Substitutions in an antibody Fv against a phage antirepressor

The target was a KilAC domain-containing phage antirepressor protein from Gammaproteobacteria, possibly a single domain of it: PKAPKAAFVDHYVDVGTSKSLRETAKILKMPEKAMIERLIEDRLLFRQSGKLLPFASEKVKPLFTVKTGTAECGHNYTQTRVTAEGMRFIAEQYATELML

The starting binder was an antibody Fv with these heavy and light variable domains: VH: QVQLPESGPRLVKPSETLSLTCSVSGESISNDNYLWTWIRQHPGKGLEWIGNIKSDGKTWYSPSLKTRLTISIDTSKNQFYLRLNSATAADTAVYYCARVIQRTDYFGNETDTIDVWGQGTTVTVSS VL: DIVMTQSPLSLPVTPGEPASISCRSSQSVVDDNDHSLLDWYLQKPGQSPQLLIYLADKRESGVPDRFSGSGSGTYFTLKISRVEAEDVGVYYCMQMLRTPATFGQGTKVEIK

Folding the sequences together gives this model.
């Protein structure tokens, strides 16, 4: 099957901004859990100490960014976000199977 | 099972320093996934956050108490402490120590929650 | 400071009937990912507070499914579908997104 959703995603996705995984699933109209499970199965993301992190390979690096910081109450956080290229990749790879 | 008993004097005279100890058992206070917190509850009133401390000693204080407040930690004793200088009758309360833990949802989003509370100790500030 | 305002402050209930408590925040408690960082705690008589709900709608482990949370942004609701005698106590909403962390005034639930 074709990946016609890639052209649709290009029209909607603002270049240079990143989106959360939940926000990505909403934009792409995919079940959130199913999308995450496929990203882990295809070795794009992995879990470490409860956190979802991207693999460091050259294939994966442009698809995600990692936001870090310290919350106002003192706790350190780490959050994986999806780049514009990542949105396009996910749409192309999984839309036929997962898009609602 | 994690427990957080509070200890210290139950009666404090006005202008003196209120000092409390939280003794953590069942978990290492050095675990960097946690923050340690003090919360108080005034008679017949609600809960008030005092401040947090991390195992490296960094603190975050309620602005209303900051000028009188010191929270400290001794990881070798598995304890953290509250000192509140220049006590007044308004500081009369039940004092709780508690643990703040990061919760992470399926998508990796993080929130802080208070998941374990001590039993509380009543401190009265009175002549 | 984010002011958390609960309603009602006193809620007499008949066992077996539903109960509902609201919490309004003076500012949004939504993080960068559109999640509402709102907790609910119960303090039973003579006990320390205990966590019931986090992230506005997630039940803590061991909390009965008759408790549910909902809402987003600045308005939140805790519901008990059928109140039981052990549900009496004071319920607090709380935010820890912004310093200082703040609690609502509490809602006292008691059997009438």
């Amino acid at each position: 099957p074709k990946a016609p959703k890639a052209a649709f995603v290009d029209h909607y996705v603002d270049v240079g901004t990143s989106k959360s995984l939940r926000e990505t699933a909403k934009i792409l109209k995919m079940p959130e859990k199913a999308m995450i499970e496929r990203l882990i199965e295809d070795r794009l993301l992995f879990r470490q100490s409860g956190k979802l992190l991207p693999f460091a390979s050259e294939k994966v690096k442009p698809l995600f960014t990692v936001k870090t910081g310290t919350a106002e109450c003192g706790h350190n956080y780490t959050q994986t976000r999806v780049t514009a290229e990542g949105m396009r990749f996910i749409a192309e790879q999984y839309a036929t199977e997962l898009m609602l | 099972q994690v427990q957080l008993p509070e200890s210290g004097p139950r009666l404090v005279k006005p202008s003196e320093t209120l000092s409390l100890t939280c003794s953590v058992s069942g978990e290492s206070i050095s675990n960097d996934n946690y923050l340690w917190t003090w919360i108080r509850q005034h008679p017949g009133k609600g809960l008030e956050w005092i401040g947090n401390i991390k195992s490296d000693g960094k603190t975050w204080y309620s602005p209303s108490l900051k000028t009188r407040l010191t929270i400290s930690i001794d990881t070798s004793k598995n304890q953290f402490y509250l000192r509140l200088n220049s006590a007044t009758a308004a500081d009369t309360a039940v004092y709780y120590c508690a643990r703040v833990i990061q919760r992470t949802d399926y998508f990796g989003n993080e929130t802080d929650t208070i998941d374990v509370w001590g039993q509380g100790t009543t401190v009265t500030v009175s002549s | 400071d984010i002011v958390m305002t609960q309603s009602p402050l006193s809620l007499p209930v008949t066992p077996g009937e539903p109960a509902s408590i609201s919490c309004r925040s003076s500012q949004s408690v939504v993080d960068d990912n559109d999640h509402s960082l709102l907790d609910w705690y119960l303090q039973k008589p003579g006990q320390s507070p205990q966590l019931l709900i986090y992230l506005a709608d997630k039940r803590e482990s061991g909390v009965p499914d008759r408790f549910s949370g909902s809402g987003s942004g600045t308005y939140f609701t805790l519901k008990i579908s059928r109140v039981e005698a052990e549900d009496v106590g004071v319920y607090y909403c709380m935010q820890m997104l912004r310093t200082p962390a703040t609690f609502g005034q509490g809602t006292k639930v008691e059997i009438k």

Residues are numbered sequentially along each chain, without an antibody scheme. Binder residues are marked heavy or light, and the rest belong to the target. All structures and binding effects here were predicted, and none was measured.

The site included a helical face bearing Arg22, Lys26, Glu32 and Ile36, a stretch from Arg47 to Lys51, and a turn and strand from Glu72 to Arg81. CDR-H3 reached all three regions, while the other contacting loops gathered around Cys73 and Arg22. Each mutant was compared with the baseline, the best design up to that point.

The first mutant was heavy T104G in CDR-H3, where threonine had rested against Gly50. One would expect it to bind just as tightly as the baseline, which was kept. Glycine only grazed Gly50, suggesting that the threonine side chain had contributed little.

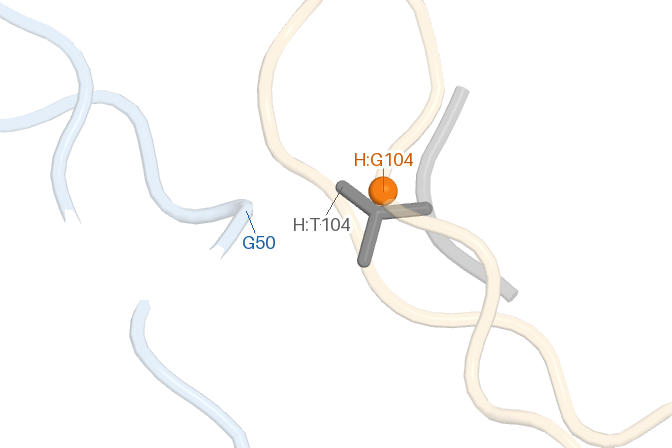
Heavy T104G beside Gly50, with the old side chain gray, the new one orange and target residues blue, as in all close-ups. Throughout, dashed lines are the polar contacts of just the one model drawn; a bond that most other predictions lack is treated as absent in the text.

Next came heavy L35I in CDR-H1 and light D34E in CDR-L1. The leucine had touched Gly74 and His75, and the aspartate had formed a salt bridge with Lys26. The predicted verdict for binding was no change, so neither was retained. Isoleucine added contact with Cys73, while glutamate lost the bridge and approached the like-charged Glu23. A gain and a loss may have cancelled.

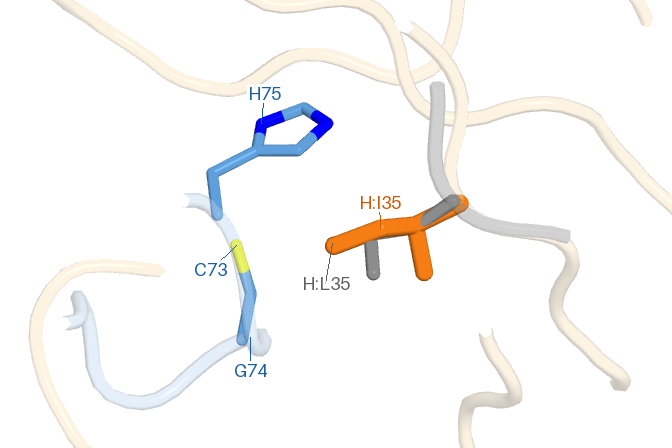
Heavy L35I with Cys73, Gly74 and His75.

Heavy F107D and N109I were combined in CDR-H3. The phenylalanine had lain against Glu32 and Ile36, and the asparagine had no stable contact. This mutant was predicted to bind more avidly and became the baseline. Heavy Asp107 bridged to Arg22 despite sitting near Glu32, heavy Asp105 also engaged Arg22, and heavy Ile109 met Gln79. Charge pairing or added packing could have helped, but the two substitutions were not separated.

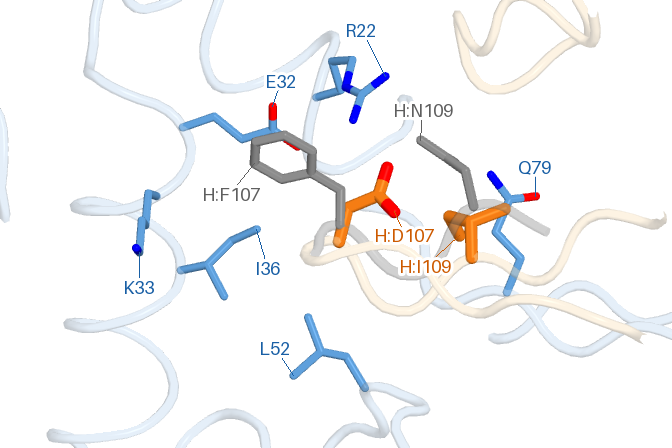
Heavy F107D and N109I with Arg22, Glu32, Ile36, Gln79 and neighbors.

Heavy D107I and light D32I replaced aspartates that had paired with Arg22 and Lys67, respectively. One would expect weaker binding from this mutant, and it was dropped. Its placement on the target was uncertain. Isoleucine cannot form either salt bridge, a plausible cost that could not be assigned to one position.

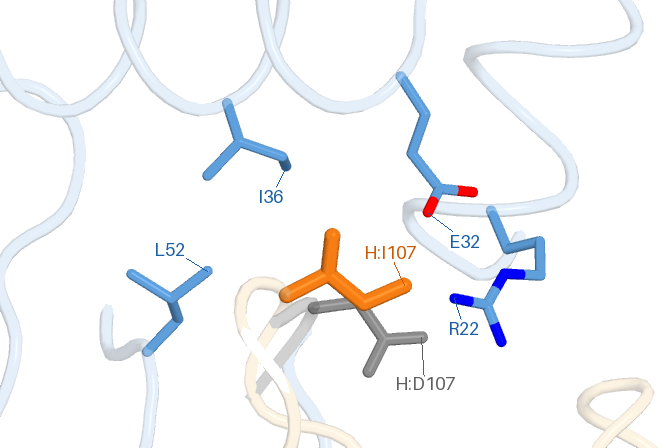
Heavy D107I with Arg22, Glu32, Ile36 and Leu52.

Heavy Y106E came with light D32K. The tyrosine had touched Lys33, Ile36 and Arg47, hydrogen-bonding to Glu37 and, through its backbone, to Arg47; the aspartate had paired with Lys67. The computed verdict was severe impairment, and both were discarded. No reliable arrangement emerged. Losing the ring, or placing like charges near Glu37 and Lys67, might have been responsible.

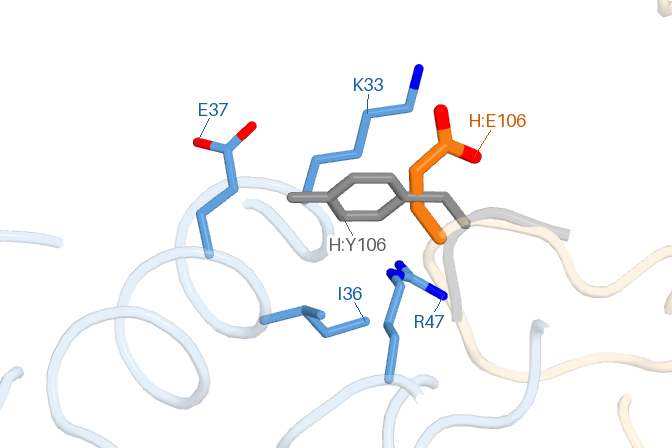
Heavy Y106E with Lys33, Ile36, Glu37 and Arg47.

Heavy V100T changed a CDR-H3 valine that had leaned on His75. The mutant was predicted to bind more avidly and became the baseline. Threonine only brushed His75, and light His35 gained packing with Arg22. A polar group of similar size may have suited the histidine's surroundings, though the contacts offered no clear explanation.

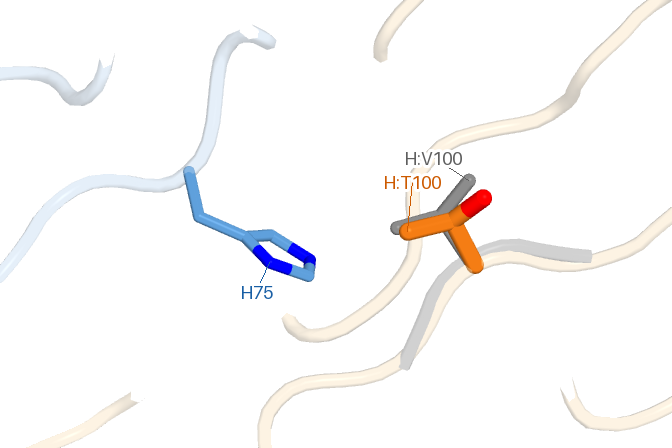
Heavy V100T with His75.

Heavy T104Y returned to the threonine beside Gly50. One would expect this mutant to bind much more tightly, and it was carried forward. Tyrosine covered both Gly50 and Lys51, while heavy Asp107 traded its Arg22 bridge for contact with Leu21. A broad ring probably fitted well over the exposed glycine backbone and the lysine's hydrocarbon stem.

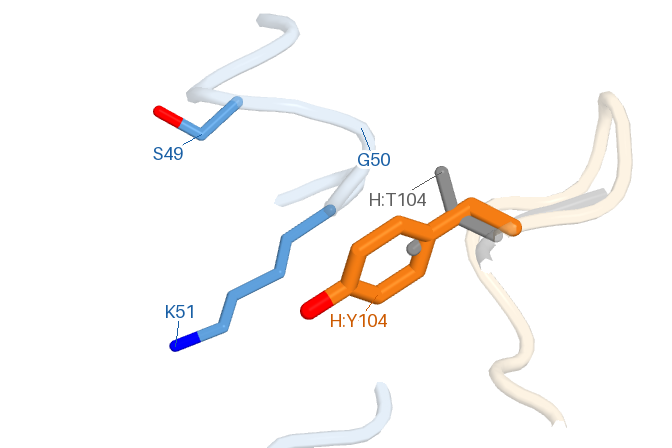
Heavy T104Y with Ser49, Gly50 and Lys51.

Heavy T100S trimmed a threonine whose backbone, in the current baseline, hydrogen-bonded to His75. The modelled verdict was no change in binding, so threonine stayed. Serine made no persistent contact, but heavy Glu110 moved against His75. Either small hydroxyl side chain apparently sufficed.

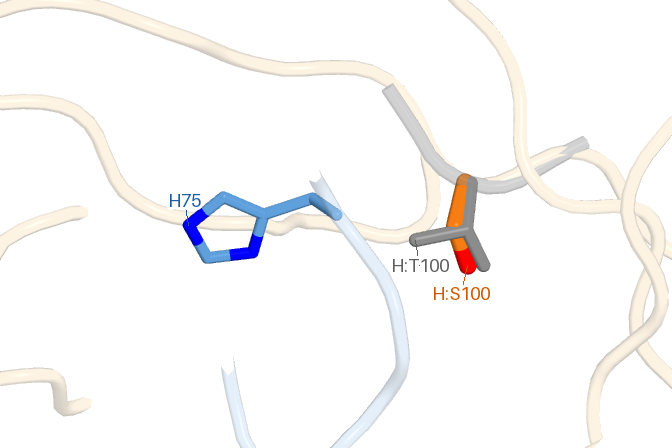
Heavy T100S with His75.

Heavy K54E in CDR-H2 accompanied heavy D107W. The lysine had hydrogen-bonded to Asn76 and the Gly74 backbone, and the aspartate had touched Leu21 near Glu32. The mutant was predicted to bind far less avidly and was set aside. Its position could not be modelled with confidence. Glutamate cannot replace lysine as a hydrogen-bond donor, and tryptophan may have been too bulky.

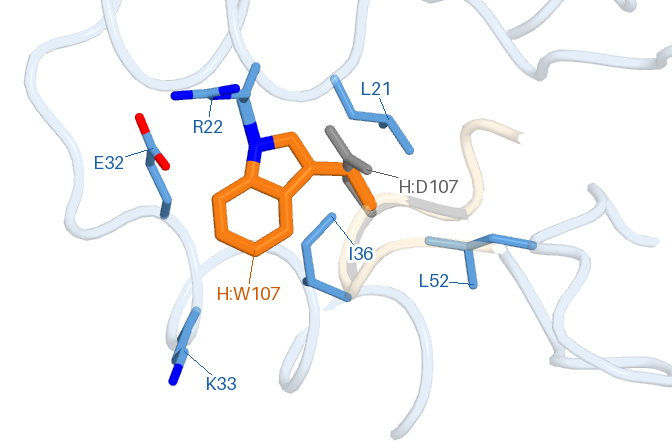
Heavy D107W with Leu21, Arg22, Glu32, Ile36 and neighbors.

Heavy K54W replaced the same lysine, alongside light D34S, whose aspartate had bridged to Lys26 and held Arg22 through packing and a backbone hydrogen bond. One would expect much weaker binding, and the baseline stood. Tryptophan touched His75, and serine kept only the Arg22 packing. Lost polar bonds at either position could have explained the decline.

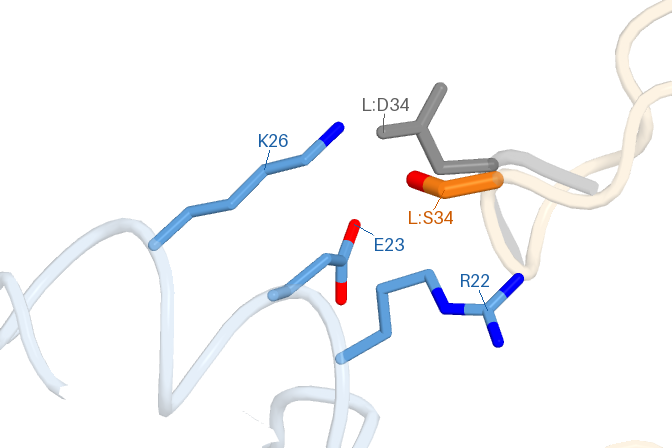
Light D34S with Arg22, Glu23 and Lys26.

Heavy K54R then altered that partner of Gly74 and Asn76 on its own. The predicted verdict for binding was no change, and lysine was kept. Arginine preserved the same hydrogen bonds, suggesting that either long, positive donor could serve.

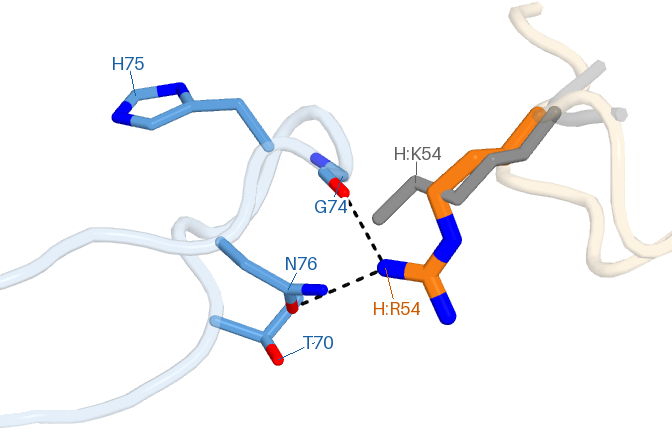
Heavy K54R with Thr70, Gly74, His75 and Asn76.

Heavy Q102K changed a CDR-H3 glutamine that had lain against His75 and hydrogen-bonded to the Asn76 backbone. The mutant was predicted to bind far less avidly and was not retained. Lysine kept those contacts but brought its charge close to Lys51, so repulsion was the likely cause. Preserving contacts was evidently not enough.

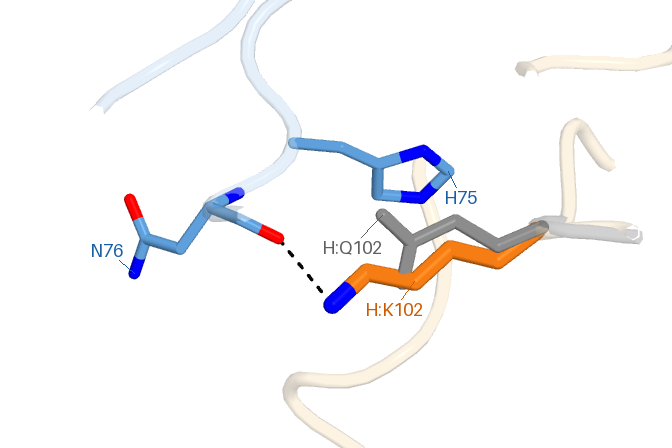
Heavy Q102K with His75 and Asn76.

Heavy K54T and light D34E revisited the lysine bonded to Gly74 and Asn76 and the aspartate holding Arg22 and Lys26. One would expect far weaker binding, and both were dropped. Threonine made no lasting contact, while glutamate kept the Lys26 bridge, lost Arg22 and approached Glu23. Light D34E had appeared in a neutral pair earlier, which cast suspicion on the shortened heavy side chain, although the baseline had since changed.

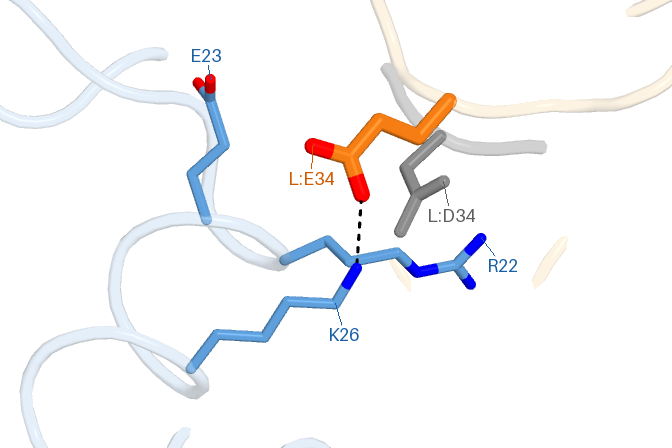
Light D34E with Arg22, Glu23 and Lys26.

Heavy N52L replaced a CDR-H2 asparagine that had hydrogen-bonded to the Cys73 backbone. The computed verdict was impairment, so asparagine stayed. Leucine scarcely reached Cys73, and light Arg98 lost its bridge to Glu72. The similarly sized but nonpolar side chain probably left the turn less well anchored.

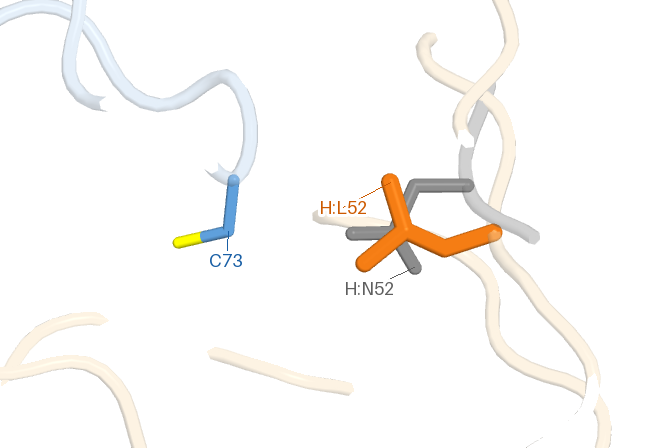
Heavy N52L with Cys73.

Heavy D107E lengthened the acid that had touched Leu21 near Glu32. The mutant was expected to bind far less avidly and was discarded. Glutamate bonded to the Arg22 backbone but pressed against Glu32, while heavy Asp105 lost its Arg22 bridge and heavy Tyr104 lost Lys51. The extra methylene may have increased repulsion and displaced the loop.

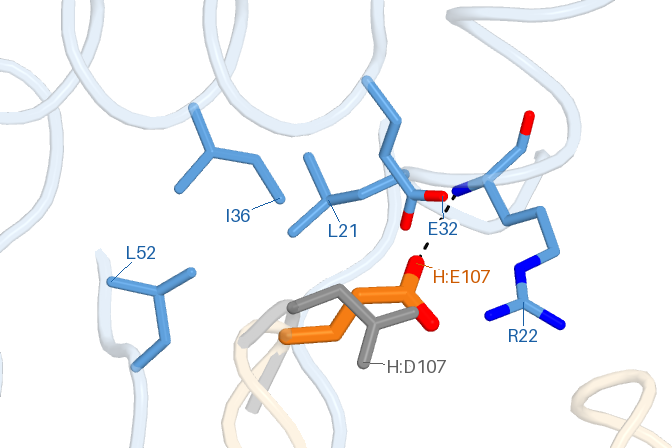
Heavy D107E with Leu21, Arg22, Glu32, Ile36 and Leu52.

Heavy Y104I replaced the ring covering Gly50 and Lys51. One would expect weaker binding, and tyrosine was kept. Isoleucine touched the same residues, so contacts alone did not explain the loss. Taken with the glycine and threonine results, it suggested that a broad, flat surface mattered here.

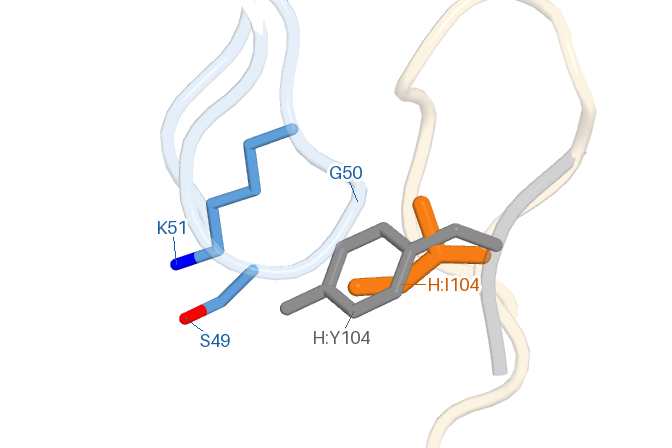
Heavy Y104I with Ser49, Gly50 and Lys51.

The best design carried heavy V100T, T104Y, F107D and N109I with an unchanged light chain. It had a confidently modelled interface and was predicted to bind much better than the start.

Its sequences were: VH: QVQLPESGPRLVKPSETLSLTCSVSGESISNDNYLWTWIRQHPGKGLEWIGNIKSDGKTWYSPSLKTRLTISIDTSKNQFYLRLNSATAADTAVYYCARTIQRYDYDGIETDTIDVWGQGTTVTVSS VL: DIVMTQSPLSLPVTPGEPASISCRSSQSVVDDNDHSLLDWYLQKPGQSPQLLIYLADKRESGVPDRFSGSGSGTYFTLKISRVEAEDVGVYYCMQMLRTPATFGQGTKVEIK

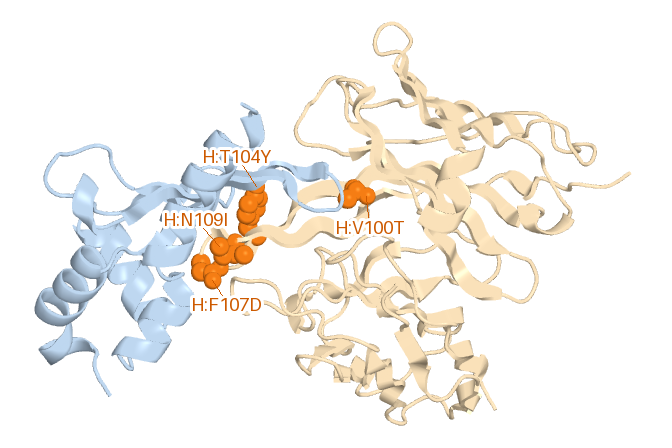
The final complex, with the target pale blue, the binder pale orange and side chains that differ from the start as orange spheres.

The predictions favored tyrosine at heavy 104 over Gly50 and Lys51, and polar partners along Cys73 to Asn76: asparagine at heavy 52, lysine or arginine at heavy 54, threonine or serine at heavy 100, and glutamine at heavy 102. They also favored aspartate at heavy 107 together with isoleucine at heavy 109. Heavy Tyr106 against the helix, and heavy Asp105 and light Asp34 facing Arg22 and Lys26, looked worth keeping, although none was tested alone. The models argued against a positive charge at heavy 102 near Lys51, a longer acid at heavy 107 near Glu32, and side chains that gave up hydrogen bonds to the Cys73 and Gly74 backbone.